Researcher: An arginine-and-lysine-rich helix lies along this site, but the residue that stands out is a leucine on the N-terminal loop. The target is an archaeal RelE/ParE family toxin from a type II toxin-antitoxin system.

Its sequence is MLFILKFGKKFDKEFEKIDKSISSQIIKKLTRLKENPESVGKPLSHTKPTLWEFKAEVYRVFYIVQENAKEIWILSVKHKDECDDYIRRGYSKDITEF

The starting minibinder, of 85 residues, is SPGGPPTPEQKAKLKPLDKFQAFVEKTEMALLKAGLAIQEILLRGLGLPEDSPESKALMAFFDALLKFLDKAEEYFAKQRKEILQ

Predicted structure:
């Protein structure tokens, strides 16, 4: 079953600044994500709505799976050192643009 | 060259590779987004099933293009390693 990926403006800006070798790995994982969101990343505990992440070296890509709409919302790409703050405070605001 | 930052001579050799790699990566994201946009038109605009011949052909085409660019990246990585030796 195919999902349609939707990209947030924050992700687009952050992605432009990422190391090019890591950017290519992220693109490969995004390609796989549309086919099977569970094969690429994992859901995070104690998040509502459930926040998913996949890893690419020192970076984490955060996304929401909207099963009913068959959409995946790509919210942000963060360095691993910034992830705790994003999970606790940042992602709920980013959802509002979808 | 081992273990340190690149020398000025190595940096000069890396510069065209960095430009080509940046172009490839920009092209990969553009291809992914173009495929997603066309997929949305087919599935939602025209109501074609995702297992239709049109949807399958689209996915195979963009997957093949992304695989080709992946090979270009492997080549660039090999060249970069040789420059830094």
């Amino acid at each position: 079953m195919l999902f349609i990926l939707k990209f947030g403006k924050k992700f687009d800006k952050e992605f432009e600044k990422i190391d090019k070798s890591i950017s290519s790995q992220i693109i490969k994982k995004l390609t796989r994500l549309k086919e099977n969101p569970e094969s690429v990343g994992k859901p995070l505990s104690h998040t509502k709505p459930t926040l998913w992440e996949f890893k690419a070296e020192v970076y984490r890509v955060f996304y929401i799976v909207q099963e009913n709409a068959k959409e995946i919302w790509i919210l942000s790409v963060k360095h691993k050192d910034e992830c705790d703050d994003y999970i606790r405070r940042g992602y709920s605001k980013d959802i509002t643009e979808f | 060259s081992p273990g340190g930052p690149p020398t000025p001579e190595q940096k000069a050799k890396l510069k065209p590779l960095d430009k080509f790699q940046a172009f490839v990566e920009k092209t990969e994201m553009a291809l992914l987004k173009a495929g997603l946009a066309i997929q949305e038109i087919l599935l939602r605009g025209l109501g074609l099933p995702e297992d239709s011949p049109e949807s399958k052909a689209l996915m195979a085409f963009f997957d093949a293009l992304l695989k080709f660019l992946d090979k270009a990246e492997e080549y660039f990585a090999k060249q970069r390693k040789e420059i830094l030796q």

How do they meet?

Modeller: The binder's first helix lies across the target's helices and first strand, while its second helix reaches that leucine, L2, as well as target S24 and K28. All structures and outcomes here are computed predictions, untested by experiment.

Researcher: Is E73->W predicted to be deleterious to binding?

Modeller: No, it looks neutral. On the binder's second helix, E73 hydrogen-bonds to target S24, whereas tryptophan rests against K20 and S21. The exchange appears even, and the starting design remains the current lead.

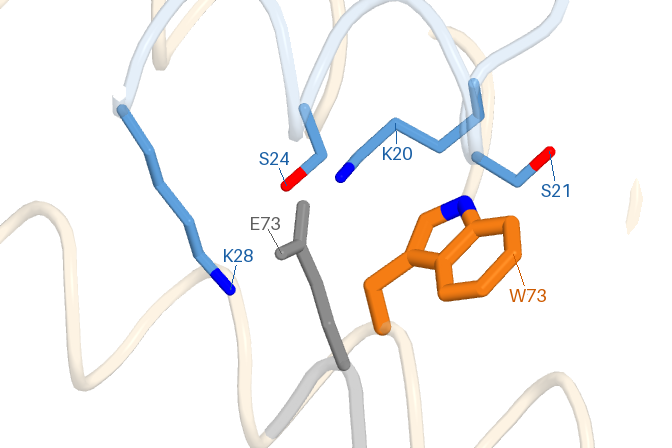
E73->W, with the old side chain gray, the new one orange, and target K20, S21, S24 and K28 blue. In every panel, a dashed line is a polar contact in that particular model; the discussion ignores those that don't recur across predictions.

Researcher: After R44->V, how well does this binder bind?

Modeller: Far less well, by prediction. R44, on the first helix, touches target I4, forms a salt bridge with E71 and hydrogen-bonds to the A69 backbone. A short valine presumably cannot reach them, though the variant cannot be placed reliably.

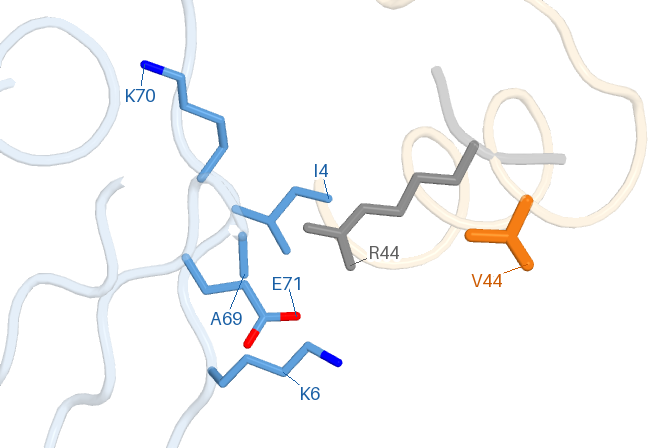
R44->V beside target I4, K6, A69, K70 and E71.

Researcher: Predict the direction in which L36->Y shifts affinity.

Modeller: Neither direction; predicted affinity is about the same. This first-helix leucine lies against target L5, F7 and K34. Tyrosine trades F7 for I4 and hydrogen-bonds to the L30 backbone, suggesting room for a ring but no net benefit. Leucine stays.

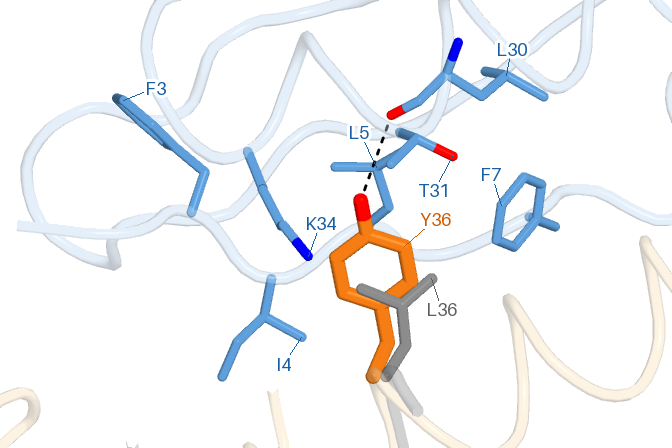
L36->Y among target I4, L5, F7, L30 and K34.

Researcher: The D70->E variant and the current lead bind about equally. True or false?

Modeller: True, as modelled. From the second helix, either acid forms a salt bridge with target K28, so the extra length seems immaterial. D70 stays.

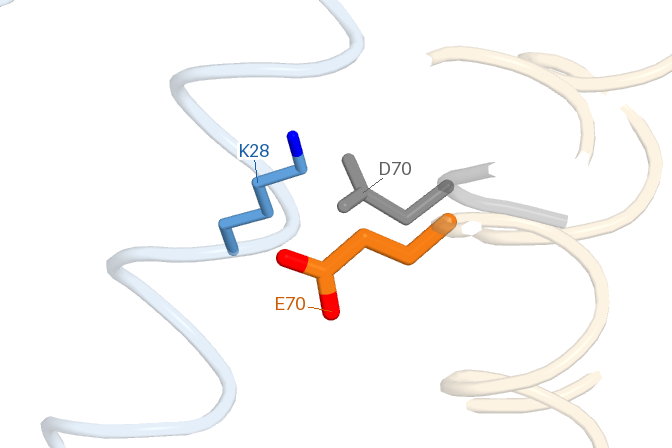
D70->E beside target K28.

Researcher: Characterise the binding outcome of R44->H.

Modeller: Impaired binding is predicted. Histidine is shorter than arginine and mostly uncharged, so it may fail to replace the contacts with target I4, A69 and E71. Its placement is too uncertain to confirm that.

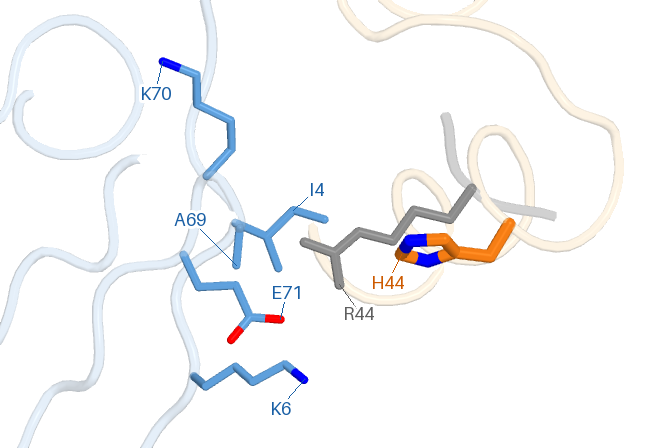
R44->H near target I4, K6, A69, K70 and E71.

Researcher: Is S55->I expected to enhance or reduce affinity?

Modeller: It is expected to enhance it, and it joins the current lead. The second-helix serine has no lasting target contact, while isoleucine just grazes target L2. A more hydrophobic neighbour may suit that leucine, but so light a contact hardly explains the gain.

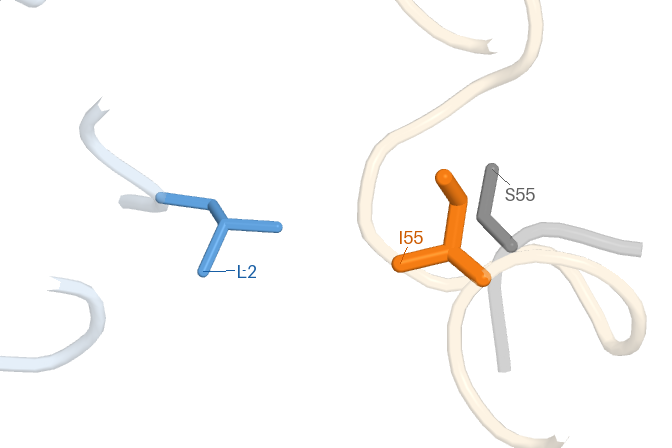
S55->I beside target L2.

Researcher: Is E25->I deleterious to binding?

Modeller: No, it is predicted to be advantageous. The first-helix glutamate touches target K20 and S23. Isoleucine keeps both and adds F15 and S24, although binder E28 loses its hydrogen bond to S24. A branched hydrocarbon probably suits the ring of F15 better than an acid does. The change is carried forward.

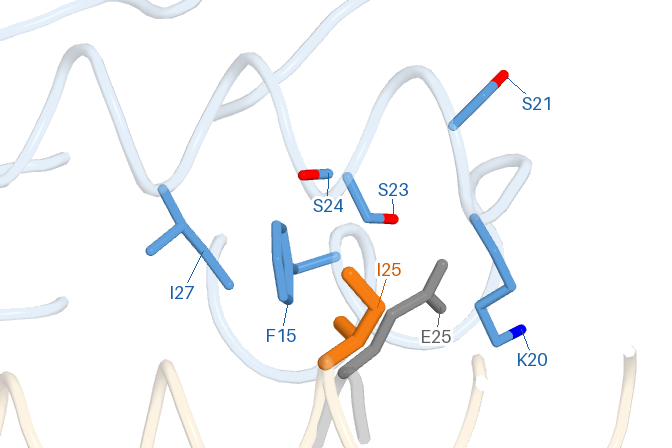
E25->I among target F15, K20, S23, S24 and I27.

Researcher: After R44->Y, how well is the binder expected to bind?

Modeller: Probably about as well as before. Tyrosine gives up arginine's salt bridge and hydrogen bond, and only brushes target I4, A69 and K70. It also removes a positive charge near target K6, which may compensate. Size could matter more than charge here, though valine and histidine were judged in an earlier design. R44 stays.

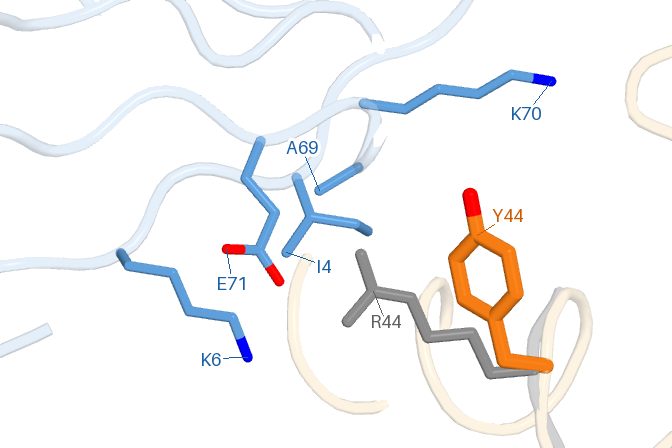
R44->Y with target I4, K6, A69, K70 and E71.

Researcher: Which way do L32->M and L43->K together shift affinity?

Modeller: Downward, by prediction. Both sit on the first helix. Methionine adds target I27 and T31 to leucine's contact with L30, while lysine swaps packing against I4 for a hydrogen bond to the L2 backbone. Binder Q39 also loses its backbone bond to target F3, and M29 its contact with target I27. A disturbed fit along the target's N-terminal stretch is plausible, but this step cannot separate the changes. Neither is kept.

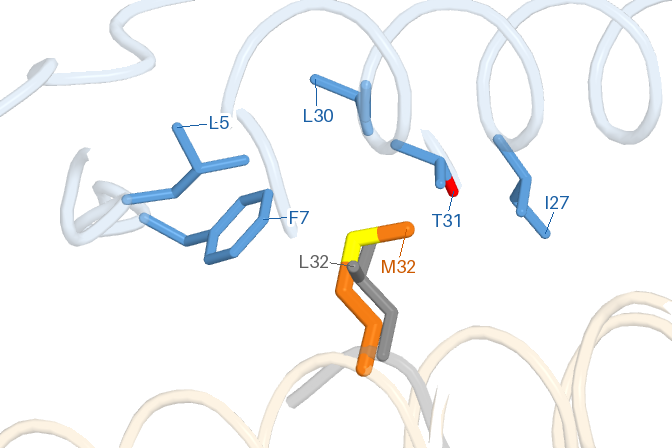
L32->M among target L5, F7, I27, L30 and T31.

Researcher: The Q21->N variant binds about as well as the current lead. True or false?

Modeller: True, in the prediction. Glutamine on the first helix leans on target K20, which the shorter asparagine scarcely reaches. That contact apparently contributes little, and the current lead stands.

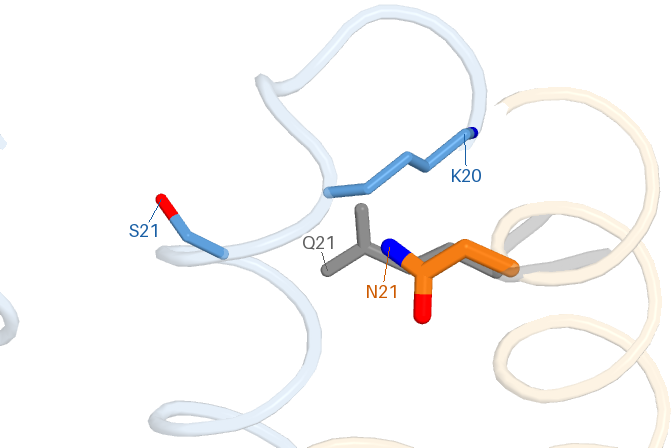
Q21->N beside target K20 and S21.

Researcher: How would you characterise the outcome of M59->L?

Modeller: Greatly impaired binding, as computed. From the second helix, methionine reaches target L2 and E35, while leucine holds no stable contact. Binder Q39 also loses target L2 and F3, and R44 loses target I4. Methionine's long, flexible chain may help seat this whole end of the interface, and it stays.

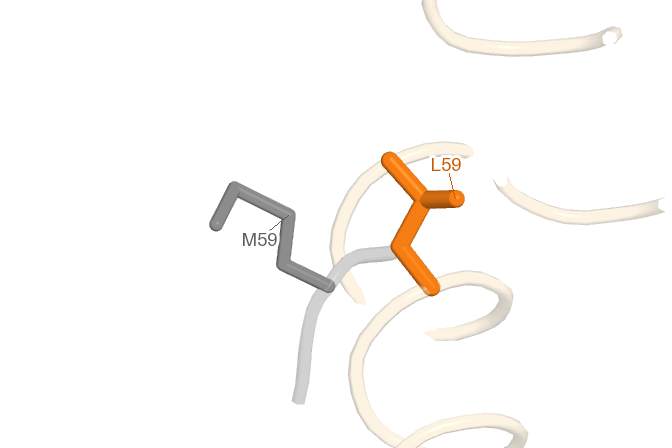
M59->L, with the old binder laid onto the new pose and no target residue near enough to draw.

Researcher: Is I25->Q expected to be affinity-enhancing or affinity-reducing?

Modeller: It is expected to be reducing. Glutamine retains target S23 but loses F15, K20 and S24, and the return of binder E28's hydrogen bond to S24 does not make up for that. As with glutamate, a polar tip seems a poorer match for this patch. Isoleucine stays.

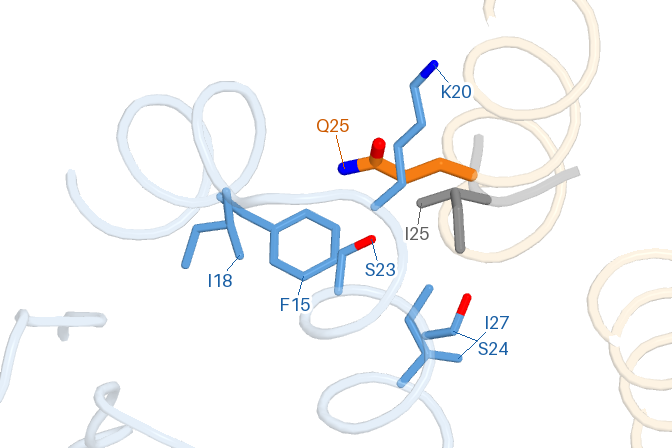
I25->Q among target F15, K20, S23, S24 and I27.

Researcher: Is L66->E deleterious to binding?

Modeller: No, it is modelled as advantageous. The second-helix leucine only skims target T31, whereas glutamate lies against K28 and forms a salt bridge with R32. Binder E73 also gains a salt bridge to K28, and F62 and L69 meet target K34 and I27, though some first-helix contacts loosen. An acid plausibly complements this basic face, and E66 enters the current lead.

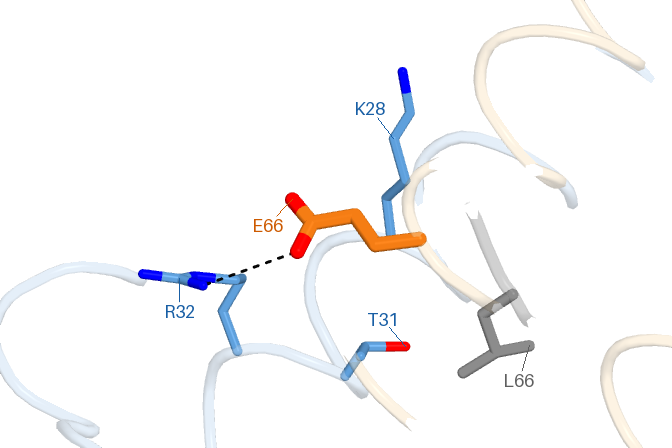
L66->E near target K28, T31 and R32.

Researcher: After Q21->Y and E28->A together, how well does it bind?

Modeller: Better than before, the prediction says, so both first-helix changes are kept. Tyrosine extends glutamine's contact with target K20 to S21, while position 28 hardly touches target I27 as either residue. The ring may add useful surface, or shedding an underused acid may help, but this step credits neither alone.

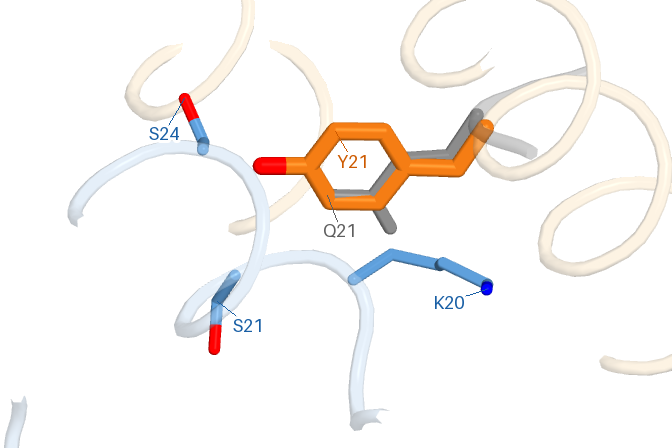
Q21->Y beside target K20, S21 and S24.

Researcher: Predict the direction in which L36->F shifts affinity.

Modeller: Neither; computed affinity is essentially unchanged. Leucine now touches target L5 and F7. Phenylalanine keeps L5 and exchanges F7 for I4 and K34. Like tyrosine, it seems to rearrange the packing without improving it, so leucine remains.

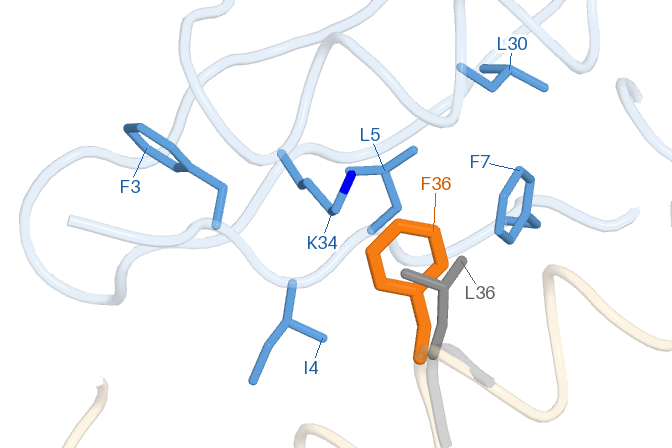
L36->F among target I4, L5, F7 and K34.

Researcher: Characterise the outcome of M29->A with F62->Y.

Modeller: Predicted binding is impaired. On the first helix, M29 nestles against target F11, F15 and I27, while alanine only grazes F15 and I27. On the second, either ring at 62 meets target K34. Lost hydrophobic packing is the likelier cause, though neither change is isolated. Both are dropped.

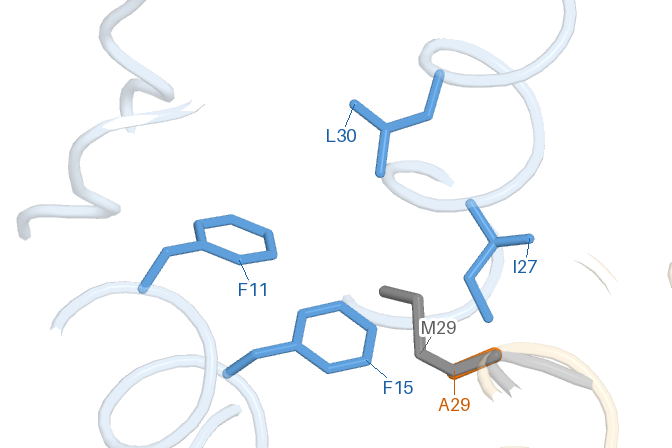
M29->A among target F11, F15, I27 and L30.

Researcher: Which design comes out best overall?

Modeller: The one carrying Q21->Y, E25->I, E28->A, S55->I and L66->E. It is predicted to bind far better than the start, with a confidently modelled interface.

Its sequence is SPGGPPTPEQKAKLKPLDKFYAFVIKTAMALLKAGLAIQEILLRGLGLPEDSPEIKALMAFFDALEKFLDKAEEYFAKQRKEILQ

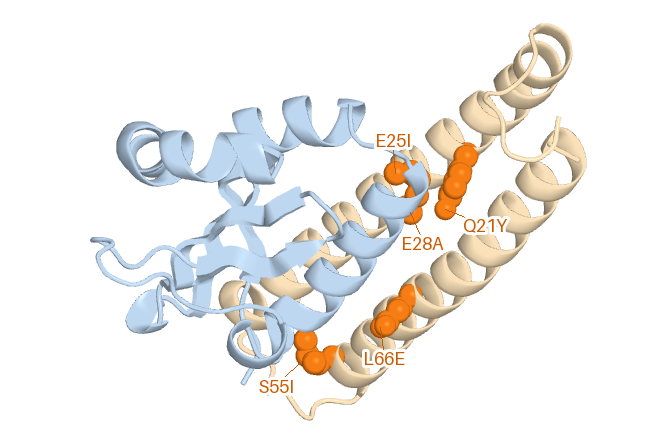
The whole final complex, with the target pale blue, the binder pale orange and side chains that differ from the start as orange spheres.

Researcher: What does this target want from a binder?

Modeller: The predictions favor a hydrophobic stripe on the first helix, with I25, M29, L32 and L36 covering target F15, F11, I27, L30, L5 and F7. Position 36 also accepts aromatic rings. Alongside, binder K33 and E40 pair with target D12 and K6, while Q39 and E50 hydrogen-bond to the target's N-terminal backbone. Y21 and A28 are favored as a pair.

On the second helix, they favor M59 and I55 near target L2, and acids at 66, 70 and 73 facing target K28 and R32, although 73 tolerates tryptophan in the starting design. Binder position 44 appears to need a large side chain, such as arginine or tyrosine.

They argue against valine or histidine at 44, leucine at 59, glutamate or glutamine at 25, and the combinations of L32->M with L43->K and M29->A with F62->Y.